Engineer: The target is a DUF5615 domain-containing protein from Bacteroidota: MRFLVDECTGTSVADWLKNENHDVYSVFEQWRGASDDAILEKCHQENYILISSDKDFGEMVFRNQKVHSGIILLRCSPNNFAKRIEVLSKLLKNYSDKLENNFVVVSNENVRIVEVN

The starting design is a 67-residue minibinder: SRRLRIQFEMLPALIQVVLDDEMDKYNRRVEAAGGSPEVAEEAMREMLRNFFRQAGELISDFLPMLQ

Predicted complex (target, then binder):
């Protein structure tokens, strides 16, 4: 799958996804300082699923009806790398067919998917 | 319509994210202050004000879409 990992989510998530053989764009490594609007535009144009911990991306889609190719809001403790990877690994294993184009909020205890279709 | 359904389903998800963020800020502020009752009361007031402001903004942004 194709993922863009935003700056605040950090490189450890991006590195793990690369090691799992995904096509990954890391904003921290490749586009530091990019605006939220630019990130959403790139994700749509280049068919990246956005992974972010920043709720502003969800609010932009909600308020401004921004187009996207999928958003995963990762709502886990930033201090627990192993738990963040565990949550993402389970999401990708169990819900891979529901991630593209959809709005997903995932936490330690919960997955919420808002489906386009 | 599909757009309206998507936005309606996003609303509770975003409200929950706002609540979780404000609860985390509250917990961290109180922990940093060693559980001070004065800080806990101030932190609770701030959490509630910020939560209801943000949740209210989301609801207000949605209501015109029902016209």
């Amino acid at each position: 799958m194709r993922f863009l990992v935003d700056e605040c989510t950090g490189t450890s998530v991006a590195d793990w996804l690369k090691n799992e053989n995904h096509d990954v764009y890391s904003v921290f490594e490749q586009w530091r300082g990019a605006s939220d609007d630019a990130i959403l535009e790139k994700c749509h144009q280049e068919n990246y699923i956005l992974i972010s911990s920043d709720k502003d991306f969800g609010e932009m889609v909600f308020r401004n009806q921004k187009v996207h190719s999928g958003i995963i809001l990762l709502r886990c403790s930033p201090n627990n790398f192993a738990k963040r990877i565990e949550v993402l690994s389970k999401l990708l294993k169990n819900y891979s067919d529901k991630l593209e184009n959809n709005f997903v909020v995932v936490s330690n205890e919960n997955v919420r998917i808002v489906e386009v279709n | 319509s599909r757009r309206l359904r998507i936005q309606f389903e996003m609303l509770p998800a975003l409200i929950q994210v706002v609540l979780d963020d404000e609860m985390d800020k509250y917990n961290r502020r109180v922990e940093a202050a060693g559980g001070s009752p004065e800080v806990a009361e101030e932190a609770m007031r701030e959490m509630l004000r910020n939560f209801f402001r943000q949740a209210g903004e989301l609801i207000s942004d949605f209501l015109p879409m029902l016209q």

Where do they meet?

Analyst: The binder's first helix lies across a hydrophobic patch formed by the target's Val61, Phe62, Phe103 and Val114, with Lys55, Arg63 and Arg75 at its edges. The second helix reaches the target's Phe62 and Arg63. All structures and binding effects here come from computation, not measurement.

Engineer: What does E57R/L58F do?

Analyst: Predicted binding is essentially unchanged. On the binder's second helix, position 57 only grazes the target's Arg63 with either charge. The larger Phe58 keeps the leucine's contact with the target's Phe62 and adds Glu59, to no evident benefit. The starting sequence remains the working design.

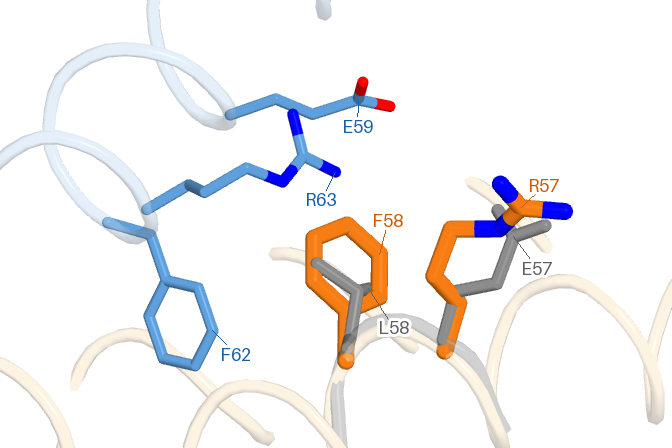
E57R/L58F near the target's Glu59, Phe62 and Arg63, with old side chains gray, new ones orange and target residues blue. Only one of the repeated predictions is pictured each time, with dashes for its possible hydrogen bonds; only those that persist from model to model count as bonds in the text.

Engineer: And M10Y/L11A/L14N/E41R?

Analyst: A large predicted loss, with no reliable placement of the binder. Its Met10, Leu11 and Leu14 all lie against the target's Phe62, while Glu41 is away from the interface. Shrinking one leucine and making the other polar probably weakens that hydrophobic face, though the mutations can't be separated.

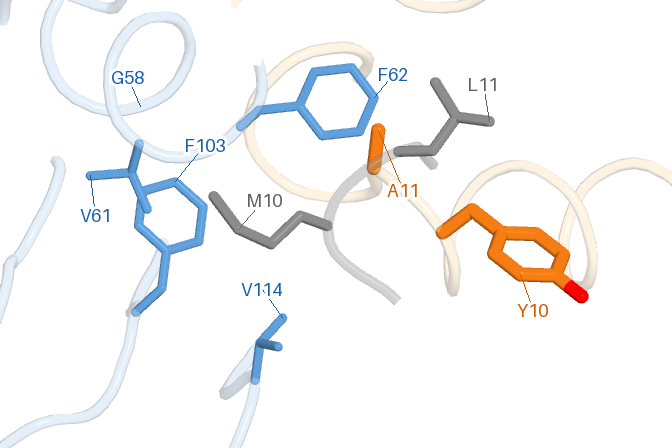
M10Y and L11A, overlaid on the earlier pose, by the target's Val61, Phe62, Phe103 and Val114.

Engineer: How does L14N/D61A fare?

Analyst: Computed binding goes down sharply, and the binding position is again uncertain. The binder's Leu14 covers the target's Gly58, Phe62 and Phe103, a nonpolar surface ill suited to asparagine. Alanine also removes the salt bridge from the binder's Asp61 to the target's Arg63, but this pair doesn't show whether that matters.

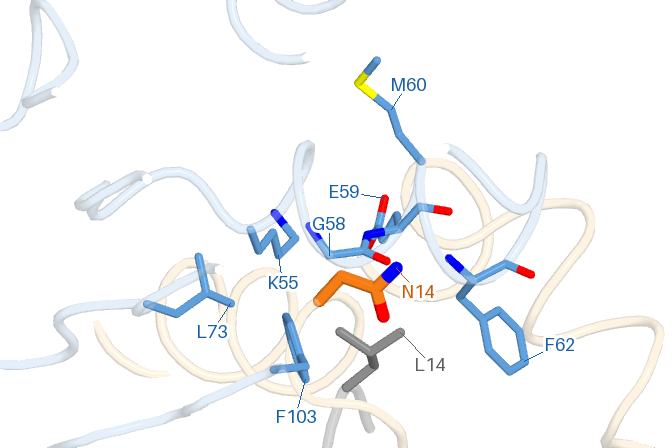
L14N, overlaid on the earlier pose, near the target's Gly58, Phe62 and Phe103.

Engineer: What about V17I/E57V?

Analyst: It is predicted to be tolerated, without displacing the working design. The binder's Ile17 keeps the valine's contacts with the target's Lys55 and Val105 but loses Arg75, and neighboring Val18 leaves Lys55. Val57 stays peripheral. There seems to be room for an extra carbon at 17, but no reward.

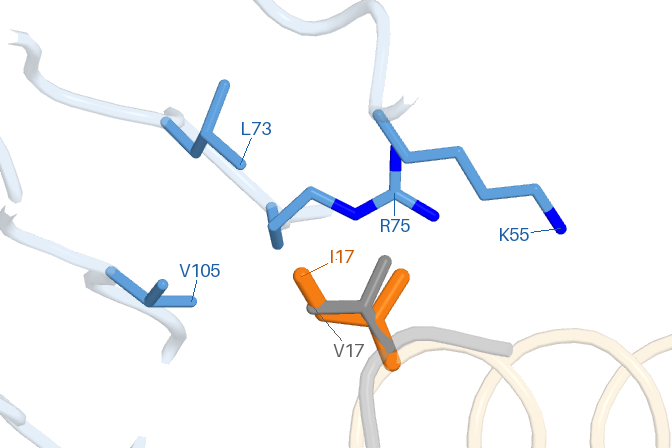
V17I beside the target's Lys55, Arg75 and Val105.

Engineer: What happens with L11N/R28L?

Analyst: Predicted binding is much weaker, and no dependable arrangement emerges. The binder's Arg28 has no lasting contact with the target, whereas Leu11 rests against the target's Phe62. A polar amide beside that ring is the likelier cause, although position 28 could affect the binder's own fold.

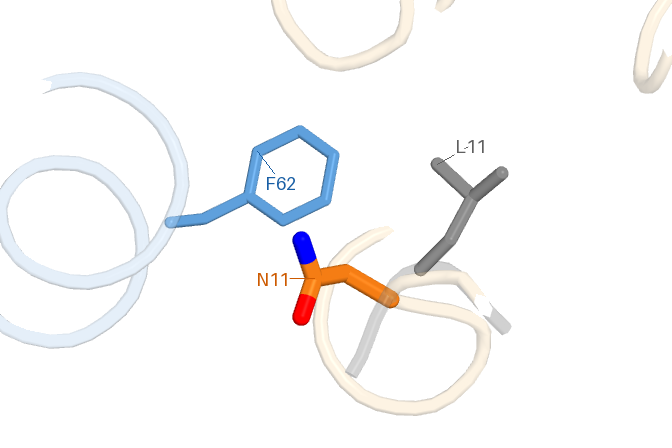
L11N, overlaid on the earlier pose, next to the target's Phe62.

Engineer: And two tyrosines, M10Y/L14Y?

Analyst: The pair is predicted to be severely damaging, leaving the complex poorly defined. Both original residues touch the target's Phe62 and Phe103. The binder's Leu14 also faces Gly58, where the target's backbone is close, so a ring may not fit there. Neither tyrosine's effect is isolated.

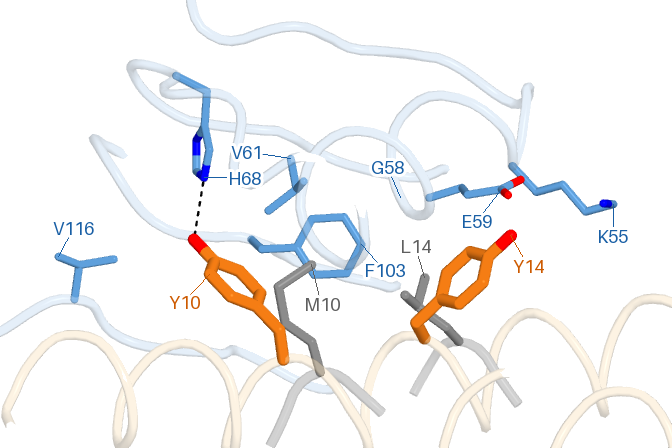
M10Y/L14Y near the target's Gly58, Val61, His68 and Phe103.

Engineer: What comes of R5W/Q54W?

Analyst: A predicted loss. The binder's Arg5 hydrogen-bonds to the backbone of the target's Glu115 and Val116, while Trp5 makes no lasting contact. The binder's Arg2 and Glu9 also leave that stretch. Trp54 gains a hydrogen bond to the target's Glu59, and the binder's Gln7 meets Gln65, apparently too little compensation.

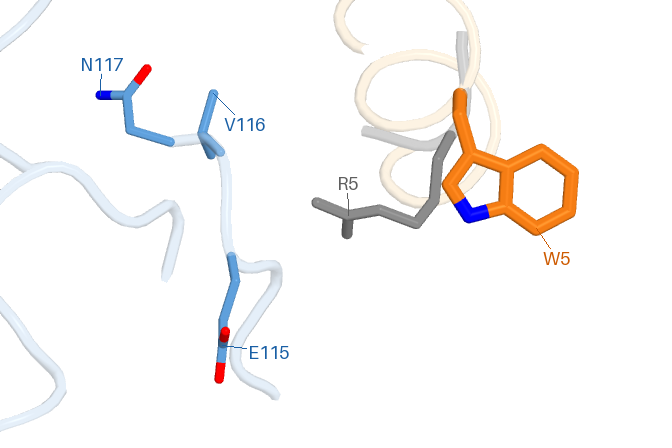
R5W beside the target's Glu115, Val116 and Asn117.

Engineer: How about I6L/L14V/D21G/F62Y?

Analyst: Computed binding falls steeply, with no trustworthy docking. The binder's Ile6 touches the target's Val116, and its Phe62 meets the target's own Phe62. Valine shortens the reach of position 14, while glycine removes Asp21's salt bridges to the target's Lys55 and Arg75 and may loosen the helix. Any of these could contribute.

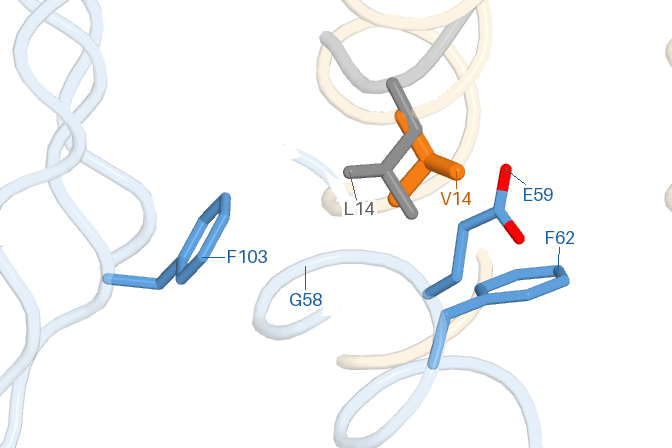
L14V by the target's Gly58, Glu59, Phe62 and Phe103.

Engineer: What is the result of Q7L/F62N?

Analyst: A large predicted loss. The binder's Leu7 and Asn62 both still touch the target's Phe62, but leucine cannot make Gln7's hydrogen bond to that residue's backbone, and asparagine is a poor substitute for an aromatic partner. The binder's Arg5 also loses its backbone hydrogen bonds. Polar and nonpolar groups each seem misplaced.

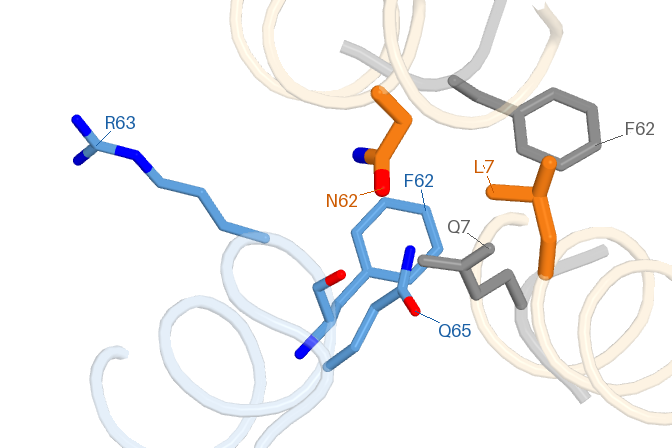
Q7L/F62N around the target's Phe62, Arg63 and Gln65.

Engineer: And R3I/M10R/V17L/D61E?

Analyst: Predicted binding is weaker, and the binder shifts. Its Arg10 abandons methionine's hydrophobic site to hydrogen-bond with the backbone of the target's Phe62 and Arg63, plausibly because a charge resists burial. Leu17 moves to the target's Gly58 and Phe62, Ile3 loses the arginine's hydrogen bond to Gln65, and Glu61 keeps the salt bridge to Arg63.

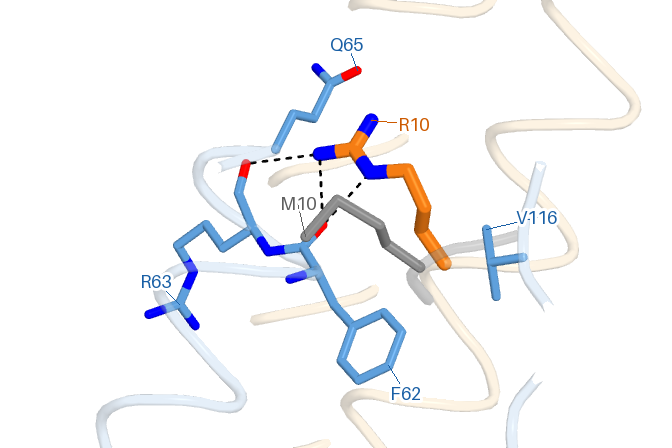
M10R, with the old binder overlaid on the new pose, near the target's Phe62, Arg63 and Gln65.

Engineer: What does M10Y/P12L give?

Analyst: A predicted gain, making this the working design. The binder's Tyr10 keeps methionine's contacts with the target's Val61, Phe62, Phe103 and Val114, and adds a hydrogen bond to His68. Leu12 only brushes the target's Arg112, as proline does, but may make a more regular helix, so either mutation could help. The binder's Arg5 loses its backbone bonds while Arg2 gains one to the target's Asn117. The earlier Tyr10 mutants both replace Leu14, which may explain their losses.

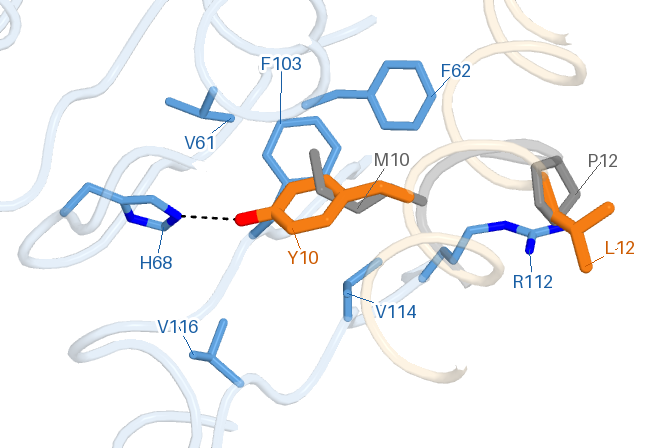
M10Y/P12L with the target's Val61, Phe62, His68, Phe103 and Arg112.

Engineer: On that background, what about R2E/E9R/L11D/L14K?

Analyst: Computed binding drops heavily, and the binder has no convincing position. Charges replace both leucines beside the target's Phe62, where burying them is probably costly. Glu2 also cannot donate the hydrogen bonds that Arg2 makes to the target's Val116 and Asn117 backbone. The effect of reversing the charge at 9, beside the target's Val114, is unclear.

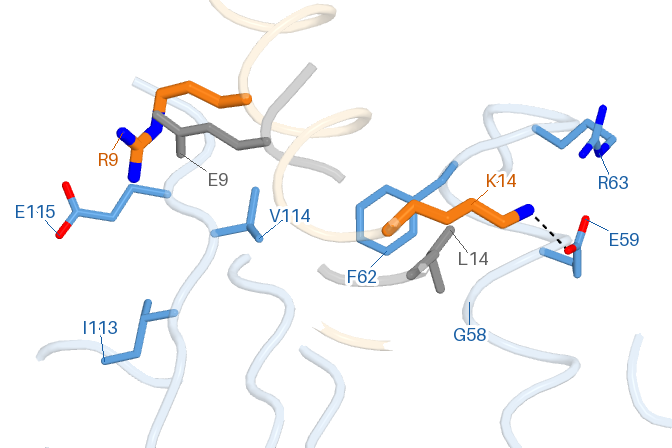
L14K and E9R near the target's Gly58, Phe62 and Val114.

Engineer: And Q7L/E9Y/L12Y/F62M?

Analyst: These are predicted to be highly damaging. The binder's Leu7 and Met62 scarcely reach the target's Phe62, and Gln7's backbone hydrogen bond is gone. Tyr9 and Tyr12 merely skim the target's Val114 and Arg112, while Tyr10 loses its bond to His68. The central interface appears to loosen.

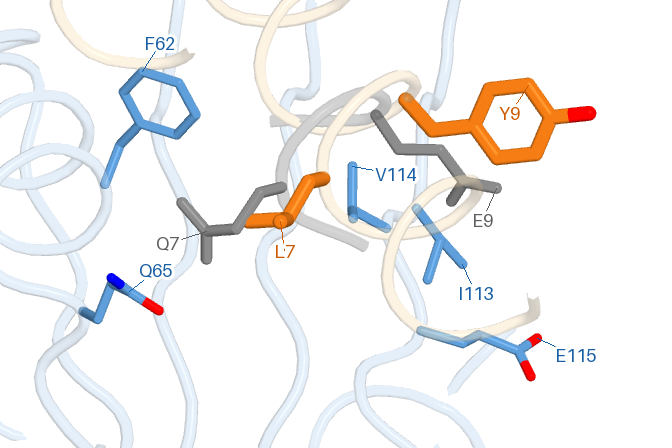
E9Y and Q7L by the target's Phe62, Gln65 and Val114.

Engineer: How does E9K/L14N compare?

Analyst: Predicted binding is weaker. The binder's Lys9 touches the target's Val114 just as glutamate does. Asn14 hydrogen-bonds to the backbone of the target's Gly58 and Glu59 but gives up leucine's contacts with Phe62 and Phe103. The new bonds apparently don't repay the lost hydrophobic cover.

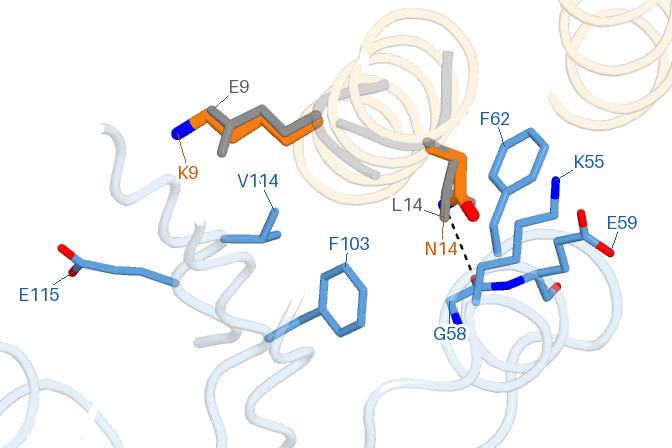
E9K/L14N near the target's Gly58, Glu59, Phe62, Phe103 and Val114.

Engineer: What about E9G/M23R/D61A/P64R?

Analyst: Computed binding goes up, and this becomes the working design. The binder's Ala61 trades the salt bridge with the target's Arg63 for contact with Phe62, so that bridge appears dispensable. Gly9 hardly meets the target's Val114, Arg23 is off the interface, and Arg64 sits near the similarly charged Arg63. The contacts don't readily explain the gain. Replacing Pro64 may steady the second helix, but no mutation can be credited alone.

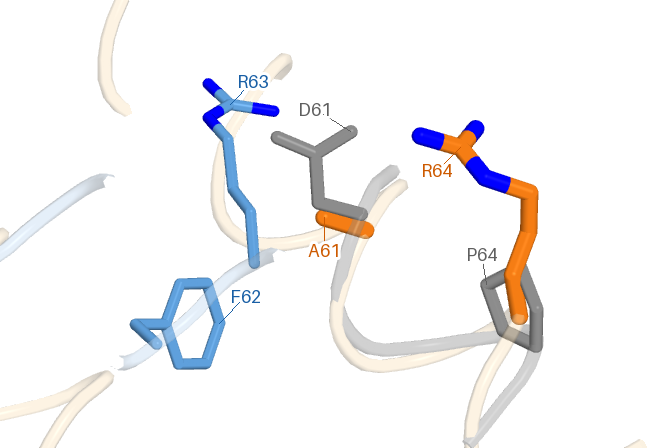
D61A and P64R beside the target's Phe62 and Arg63.

Engineer: And Q16Y/D21Y/A61K/F62M?

Analyst: Predicted binding is far weaker. The binder's Tyr21 forfeits the salt bridges to the target's Lys55 and Arg75, Lys61 brings positive charge against the target's Arg63, and Met62 offers the target's Phe62 no ring. Tyr16 gains contact with the target's Val105 and a hydrogen bond to Ser107, and the binder's Asp20 pairs with Arg75, seemingly without offsetting those costs.

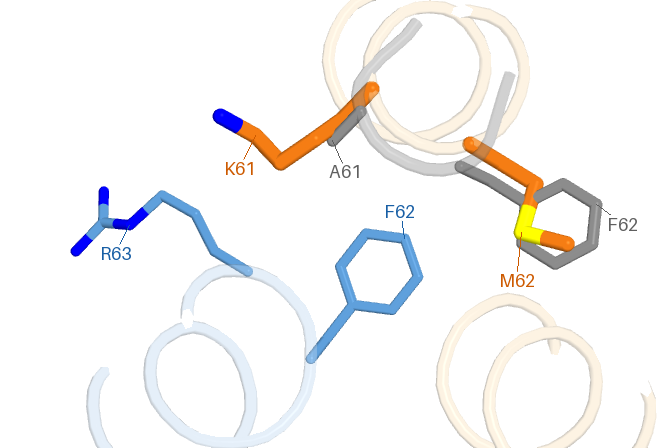
A61K and F62M next to the target's Phe62 and Arg63.

Engineer: Which design comes out best overall?

Analyst: The one carrying E9G/M10Y/P12L/M23R/D61A/P64R, a large predicted gain over the start, with a confidently modelled interface: SRRLRIQFGYLLALIQVVLDDERDKYNRRVEAAGGSPEVAEEAMREMLRNFFRQAGELISAFLRMLQ

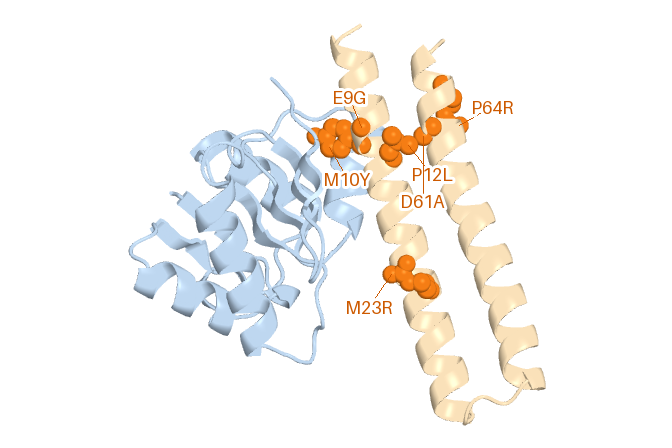
The whole final complex, with the target pale blue, the binder pale orange and side chains that differ from the start as orange spheres.

Engineer: So what does this target want from a binder?

Analyst: The predictions favor hydrophobic cover around the target's Phe62, supplied by the binder's Tyr10, Leu11, Leu14 and Phe62. Tyrosine suits position 10 by filling the nonpolar site while reaching the target's His68. Position 17 takes valine or isoleucine, and 58 leucine or phenylalanine. Around that core, they favor Gln7 for bonding to the target's Phe62 backbone, and Asp21 for pairing with Lys55 and Arg75. Both gains also replace a helical proline, at 12 or 64.

They disfavor polar or charged side chains at binder positions 11 and 14, arginine at 10, and losing the ring at 62. Every mutant that replaces Leu11, Leu14, Gln7, Asp21 or Phe62 has weaker predicted binding, though each also carries other mutations, so these preferences remain inferences.